# Editing a minibinder against an aromatic-ring-hydroxylating dioxygenase beta subunit

The binder covers a surface centred on one helix of aromatic-ring-hydroxylating dioxygenase subunit beta. This helix mixes nonpolar and charged side chains, and beside it lie an acidic stretch and loops with exposed backbone. All structures and binding effects described here are computed, not measured.

Target sequence: MENNPQVDDATYRRILNFLYDEAELFDQHAYGRWLERVTPDIRYRMPGRGFYEGQAPQSQFVNGYFDDDYATLATRIELWSRPSTTTAESPPTITRHFVTNIRAYDGGQPGTFLVTSHVLVFRVRPTQSTPYFFSGRREDRLREEGGELRLAARDILMDEVVLMSPNLSFLV

Starting minibinder, 75 residues: MNREELVKILRKMLRYLGYNDLTDKEVRRVLESIMKLAGKEEDMDYDTFLMGSFRFLNQFSYEQVKKALEEVMNE

A model of the two together, with the target as the first chain:
């Protein structure tokens, strides 16, 4: 990934703005609008950590928090958007996504790009005062379609061995 | 458990978790997502269904999902 040529400055700026626009959509809970910015063949993954001492049940438990194709991701987002009612998302969680350390490389085919970034997500529930911080690394494939960038793959490598929050109710 | 048994169980779990207004079609879409995450097409055992459900319903804690399933299965 890092061995591919870096994109030119204009392309880097487009990618930077794509990721910043995405972060704003996440913080606005505008997941439906975010889905318009992914490809139909999207793969969205956050695997578990492989550093537990080979314990099969624990490894199986942490095999991933996301492993979604488009249909699964859309269904998840639709359910998150339901107004009715669970203690986890009523009222909605407040988030702030900080995206840094962005590097962008040619993807090997016209209009494709490999992008790595670090993400820090501040999260607080309105009924609780104790914030949570998610830290991770993202490895993205972007594809240009009709002059617009779209996310075709995201692999999220979480820094936590086990998620410190009892749940996960935001995209990264 | 087969697909139709899983639909019934999942509907009850979703109601327990606060989703009272889902149509049959919506419940089945959720089940399809759970089956994909579990790597299954037709049926799955209790432990596989629990883990797939948690991977999909990750707005809830594992304990919340586990308890919802236990309550439904004890009916």

Initially, binder F56 rests against target T72, T75 and R76, while binder Y19 and L22 cover target L79. The binder's second helix forms salt bridges with the target, and the loop after its third helix meets target residues P166 to L168. Each variant is made from, and compared with, the best design so far, called the baseline.

## Y19→I and N58→V

Applied to the baseline, Y19→I and N58→V are predicted to disfavor binding. Both sit in binder loops. Isoleucine keeps tyrosine's contact with target L79 but loses R82. Valine retains the backbone hydrogen bond to target L168, but its nonpolar side chain cannot reproduce asparagine's bonds to Y65 and R76. Either loss could matter, and neither edit is kept.

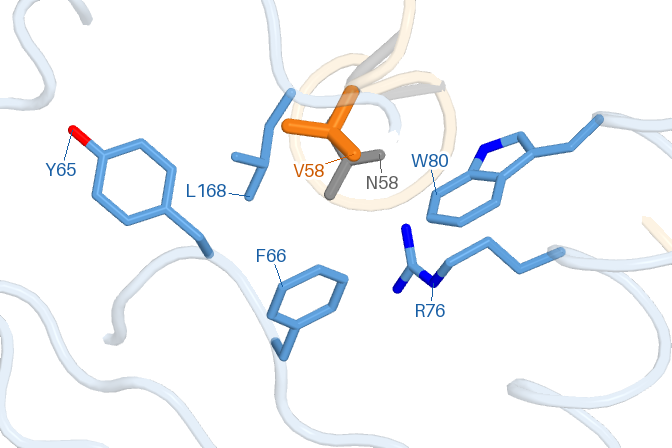
N58→V near target Y65, R76 and L168, with the old side chain gray, the new one orange and target residues blue. Here and below, any dashes link polar atoms that lie close in one sampled model; some don't hold up in repeat predictions, and the text doesn't count them.

## Y19→W and L37→N

By the model's reckoning, the Y19→W, L37→N variant is a far weaker binder than the baseline. Tryptophan only grazes target L79 and R82. On the second helix, polar asparagine gives up leucine's close fit against target D67 and T72. Looser packing at both sites is a plausible cause, and the baseline stands.

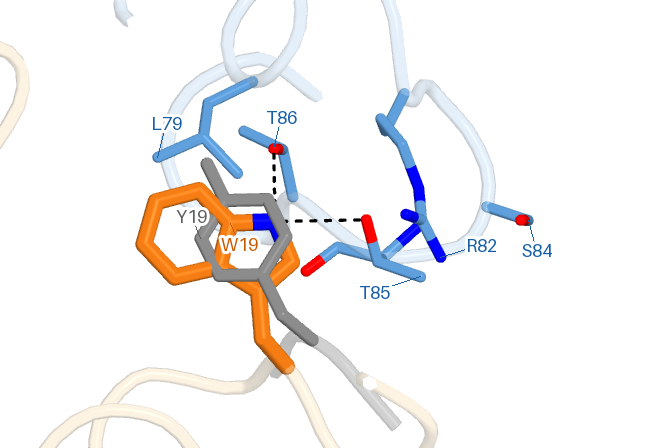
Y19→W beside target L79, R82 and S84.

## Y19→V and N58→S

As a result of Y19→V and N58→S, predicted affinity is lost. The short valine scarcely reaches target L79 and leaves R82. Serine loses the bond to target Y65, keeps one to R76 and adds one to the L168 backbone. Binder R55 also loses its salt bridge to target D67. The pair is dropped.

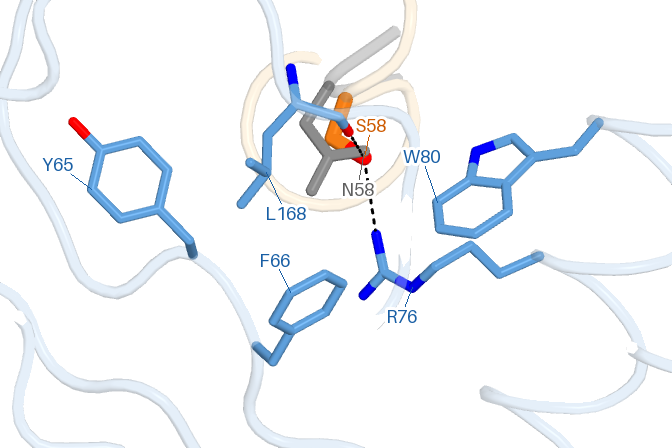
N58→S among target Y65, R76, W80 and L168.

## K36→H and N58→S

All told, the K36→H, N58→S variant is predicted to bind more strongly. On the second helix, histidine trades lysine's salt bridge with target D69 for a hydrogen bond to the D67 backbone, and lies against D69 and T72. Serine again bonds to target R76 and L168.

The preceding variant shares this serine, so the different outcome points to keeping binder Y19, adding H36, or both. Serine's own contribution is not isolated. Both edits enter the baseline.

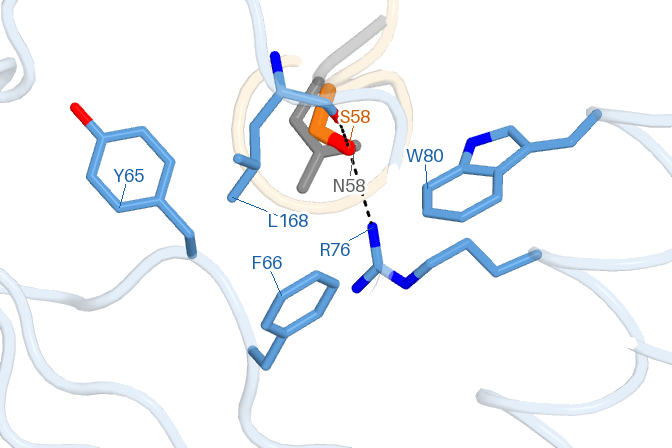
N58→S with target Y65, F66, R76 and L168.

## Y19→F and S33→V

Y19→F with S33→V is, in the model, a large impairment. Phenylalanine still covers target L79 and R82 but lacks the S84 contact that tyrosine makes in this baseline. Valine touches target T72 as serine does, yet nearby binder H36 loses its hold on target D67 and D69. The missing tyrosine hydroxyl may matter, or the branched valine may disturb the second helix's fit. Neither is kept.

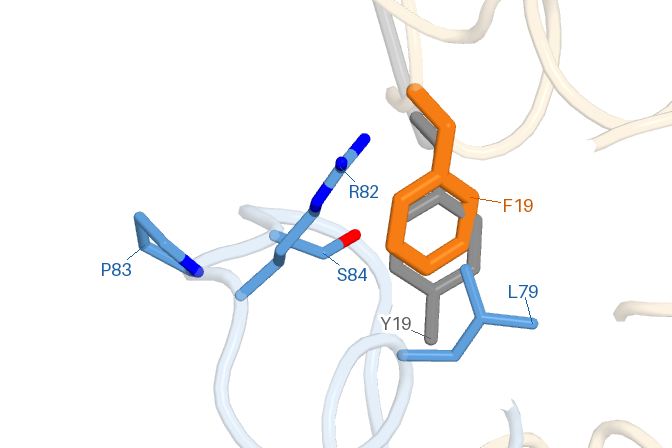
Y19→F beside target L79, R82, P83 and S84.

## E26→P and S33→Q

In computed binding, the E26→P, S33→Q variant is severely impaired. Proline removes the salt bridge to target R82 and, lacking a backbone NH, may strain the second helix. Glutamine gains hydrogen bonds to target D68 and the D67 backbone, while binder H36 loses its own bond to that backbone. The new bonds apparently fail to cover the losses, and the baseline stays.

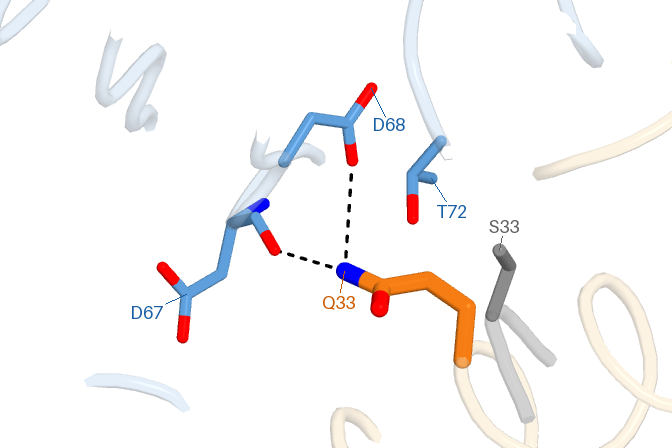
S33→Q near target D67, D68 and T72, with the old binder laid onto the new pose.

## L17→T and F56→Q

Applied to the baseline, L17→T and F56→Q are expected to disfavor binding heavily. Beforehand, the backbone of binder L17, in the first helix, bonds to target S84 and T86, and binder F56, in the third, lies across the target helix. The variant cannot be placed reliably, so its contacts are unknown. Replacing hydrophobic side chains with polar ones may harm the interface or the binder's fold. Both edits are discarded.

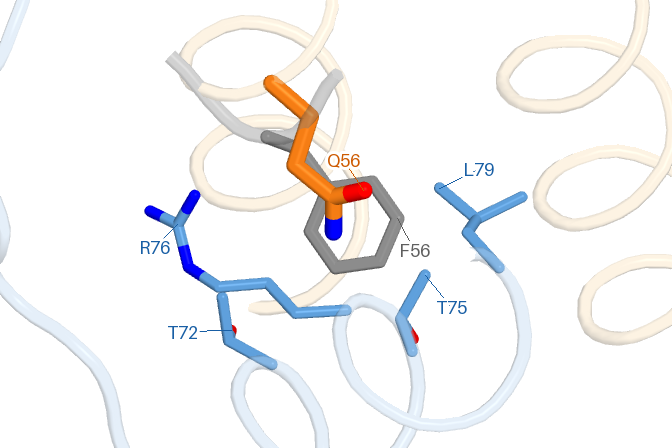
F56→Q with target T72, T75, R76 and L79.

## F54→M and R55→K

By the model's reckoning, the F54→M, R55→K variant is a stronger binder than the baseline. Both positions are on the third helix. Phenylalanine touches target F51 in the baseline, whereas methionine finds no lasting partner on the target. Lysine keeps the backbone hydrogen bond to target R76 but gives up arginine's contacts with N63 and G64. These contacts do not explain the gain, and neither edit can be credited alone. Both are carried forward.

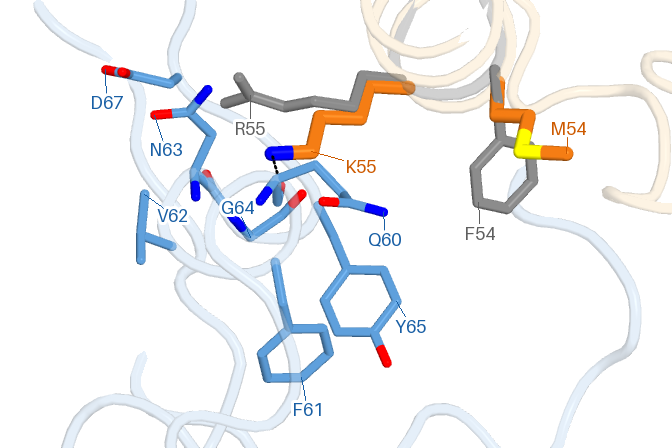
F54→M and R55→K near target F61, N63, G64 and D67.

## F56→W and Q59→N

As a result of F56→W and Q59→N, much predicted affinity is lost. Tryptophan stays on target R76 but leaves T72 and T75 for L79. In the following loop, asparagine still touches target W80, while its backbone bonding moves from N167 to T87 and A88. The binder's second helix also sheds contacts, suggesting that the pair disturbs the wider fit. The baseline is retained.

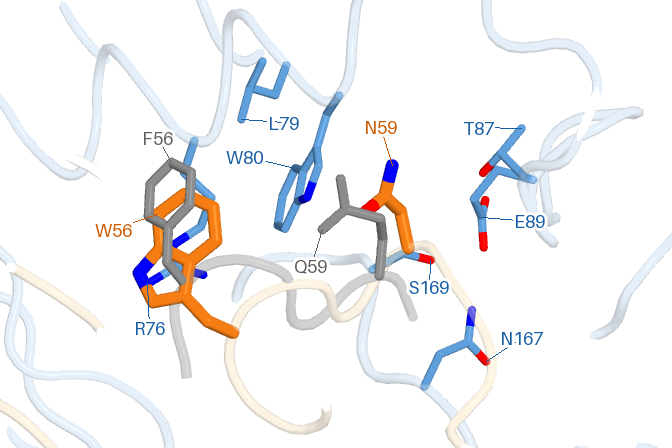
F56→W and Q59→N among target R76, L79, W80, T87 and N167.

## Y19→W and R29→Y

All told, the Y19→W, R29→Y variant is modelled as binding far more weakly. Tryptophan contacts target L79 and R82 but not S84. On the second helix, uncharged tyrosine cannot replace arginine's salt bridge to target E78 and only brushes T75. Aromatic bulk seems to offer little compensation at either site, and both edits are dropped.

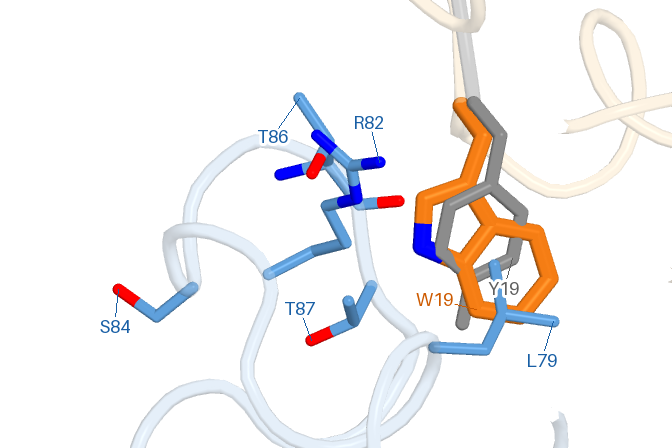
Y19→W with target L79, R82, S84 and T86.

## K55→R and F56→L

K55→R with F56→L is a predicted wash. Arginine regains its hydrogen bond to the target G64 backbone. Leucine loses target T72 but holds T75 and R76, and binder V30 now meets target T75 and L79. A smaller hydrophobic residue thus seems tolerable at position 56, although the edits could offset each other. The salt bridge from binder R29 to target E78 disappears too, suggesting it is not essential. The baseline does not change.

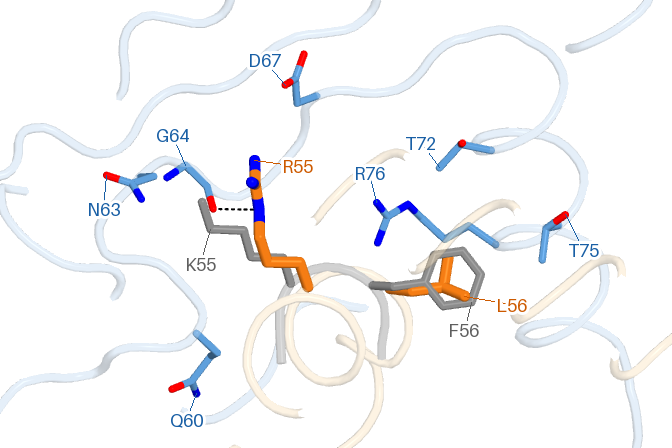
K55→R and F56→L near target G64, T72, T75 and R76.

## L22→Y and Q59→E

In predicted binding, the L22→Y, Q59→E variant is greatly impaired. Both loop positions keep their contacts: tyrosine touches target L79 and adds R82, and glutamate still meets W80 and N167. Binder R29 loses its salt bridge, but that also happens in the preceding, neutral variant, so the contacts explain little. Placing a charge against target W80 is one possible cost. Neither edit is adopted.

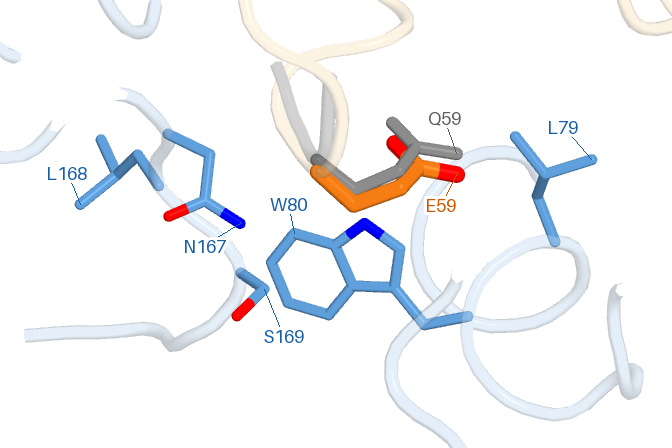
Q59→E beside target W80, N167 and L168.

## K55→W and L57→Q

Applied to the baseline, K55→W and L57→Q strongly disfavor binding in the model. Tryptophan adds packing against target R76 and L79. In the adjoining loop, glutamine bonds to the backbone of target P166 and L168, where leucine only skims L79. However, the binder shifts, and its second helix loses contacts with target D67, D69 and E78. The local gains probably come at the expense of overall fit, and the variant is set aside.

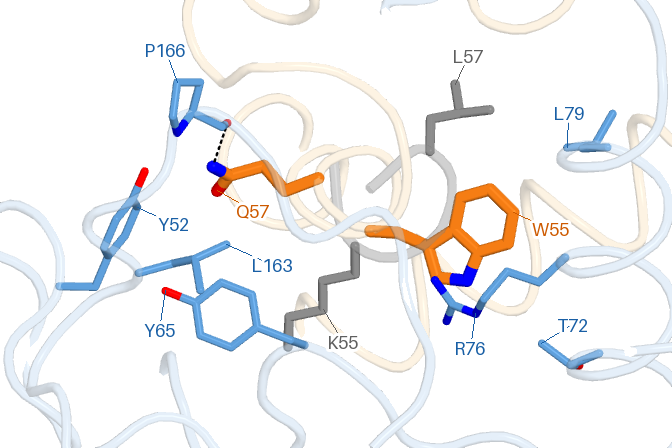
K55→W and L57→Q among target Y65, R76, L79 and P166.

## Y19→R and F56→K

By the model's reckoning, the Y19→R, F56→K variant is a much weaker binder than the baseline. No dependable bound arrangement emerges. The original rings lie against target R82 and R76 respectively, so positive replacements may both remove packing and introduce repulsion. The baseline stands.

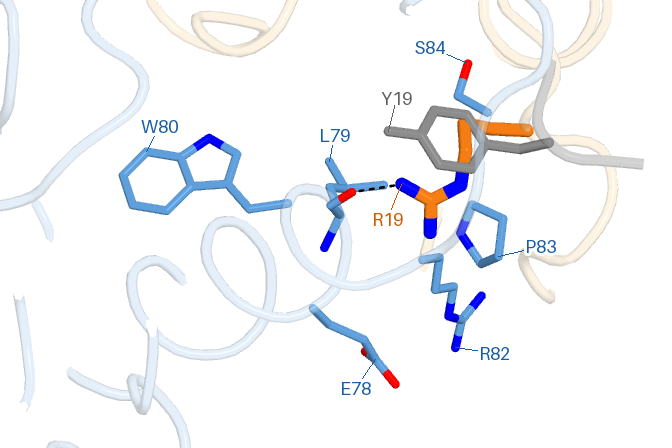
Y19→R with target E78, L79, R82 and S84.

## Y19→H and E26→Q

As a result of Y19→H and E26→Q, computed affinity falls sharply. Histidine keeps target L79 and R82 but loses S84. Glutamine relieves the close approach of like charges at target E78, yet forfeits the salt bridge to R82. That bridge may outweigh the repulsion, though the histidine could equally be responsible. Neither edit is kept.

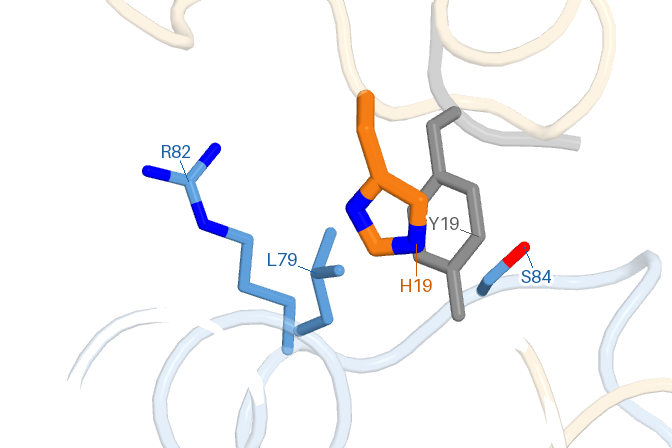
Y19→H beside target L79, R82 and S84.

## What this target wants from a binder

The best design carries K36→H, F54→M, R55→K and N58→S. It is predicted to bind better than the starting design, and its interface is modelled with confidence.

Final sequence: MNREELVKILRKMLRYLGYNDLTDKEVRRVLESIMHLAGKEEDMDYDTFLMGSMKFLSQFSYEQVKKALEEVMNE

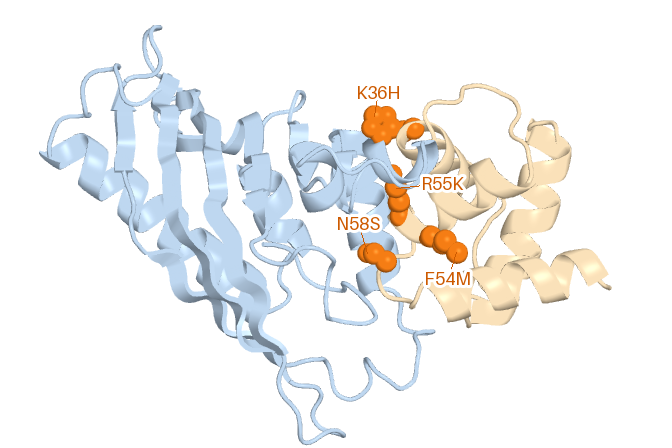
The final complex, with the target pale blue, the binder pale orange and side chains that differ from the start as orange spheres.

The predictions favor hydrophobic coverage of the target helix: phenylalanine, or perhaps leucine, at binder position 56 against target T75 and R76, with binder Y19 and L22 over target L79. Every variant replacing Y19 fares worse, although edits always come in pairs, so individual preferences remain inferences.

Around this core, the favored design pairs binder E26 with target R82, keeps a small serine at 33, and sets binder H36 and L37 against the target's acidic stretch. Methionine and lysine are favored together at binder positions 54 and 55. In the following loop, a small polar residue at 58 bonds to target R76 and L168, and neutral glutamine at 59 lies against target W80.

The predictions disfavor variants with polar or charged residues at binder position 56, tryptophan at 55 or 56, glutamate at 59, or no acidic side chain at 26. They also caution against gaining local contacts while unseating the binder's second helix.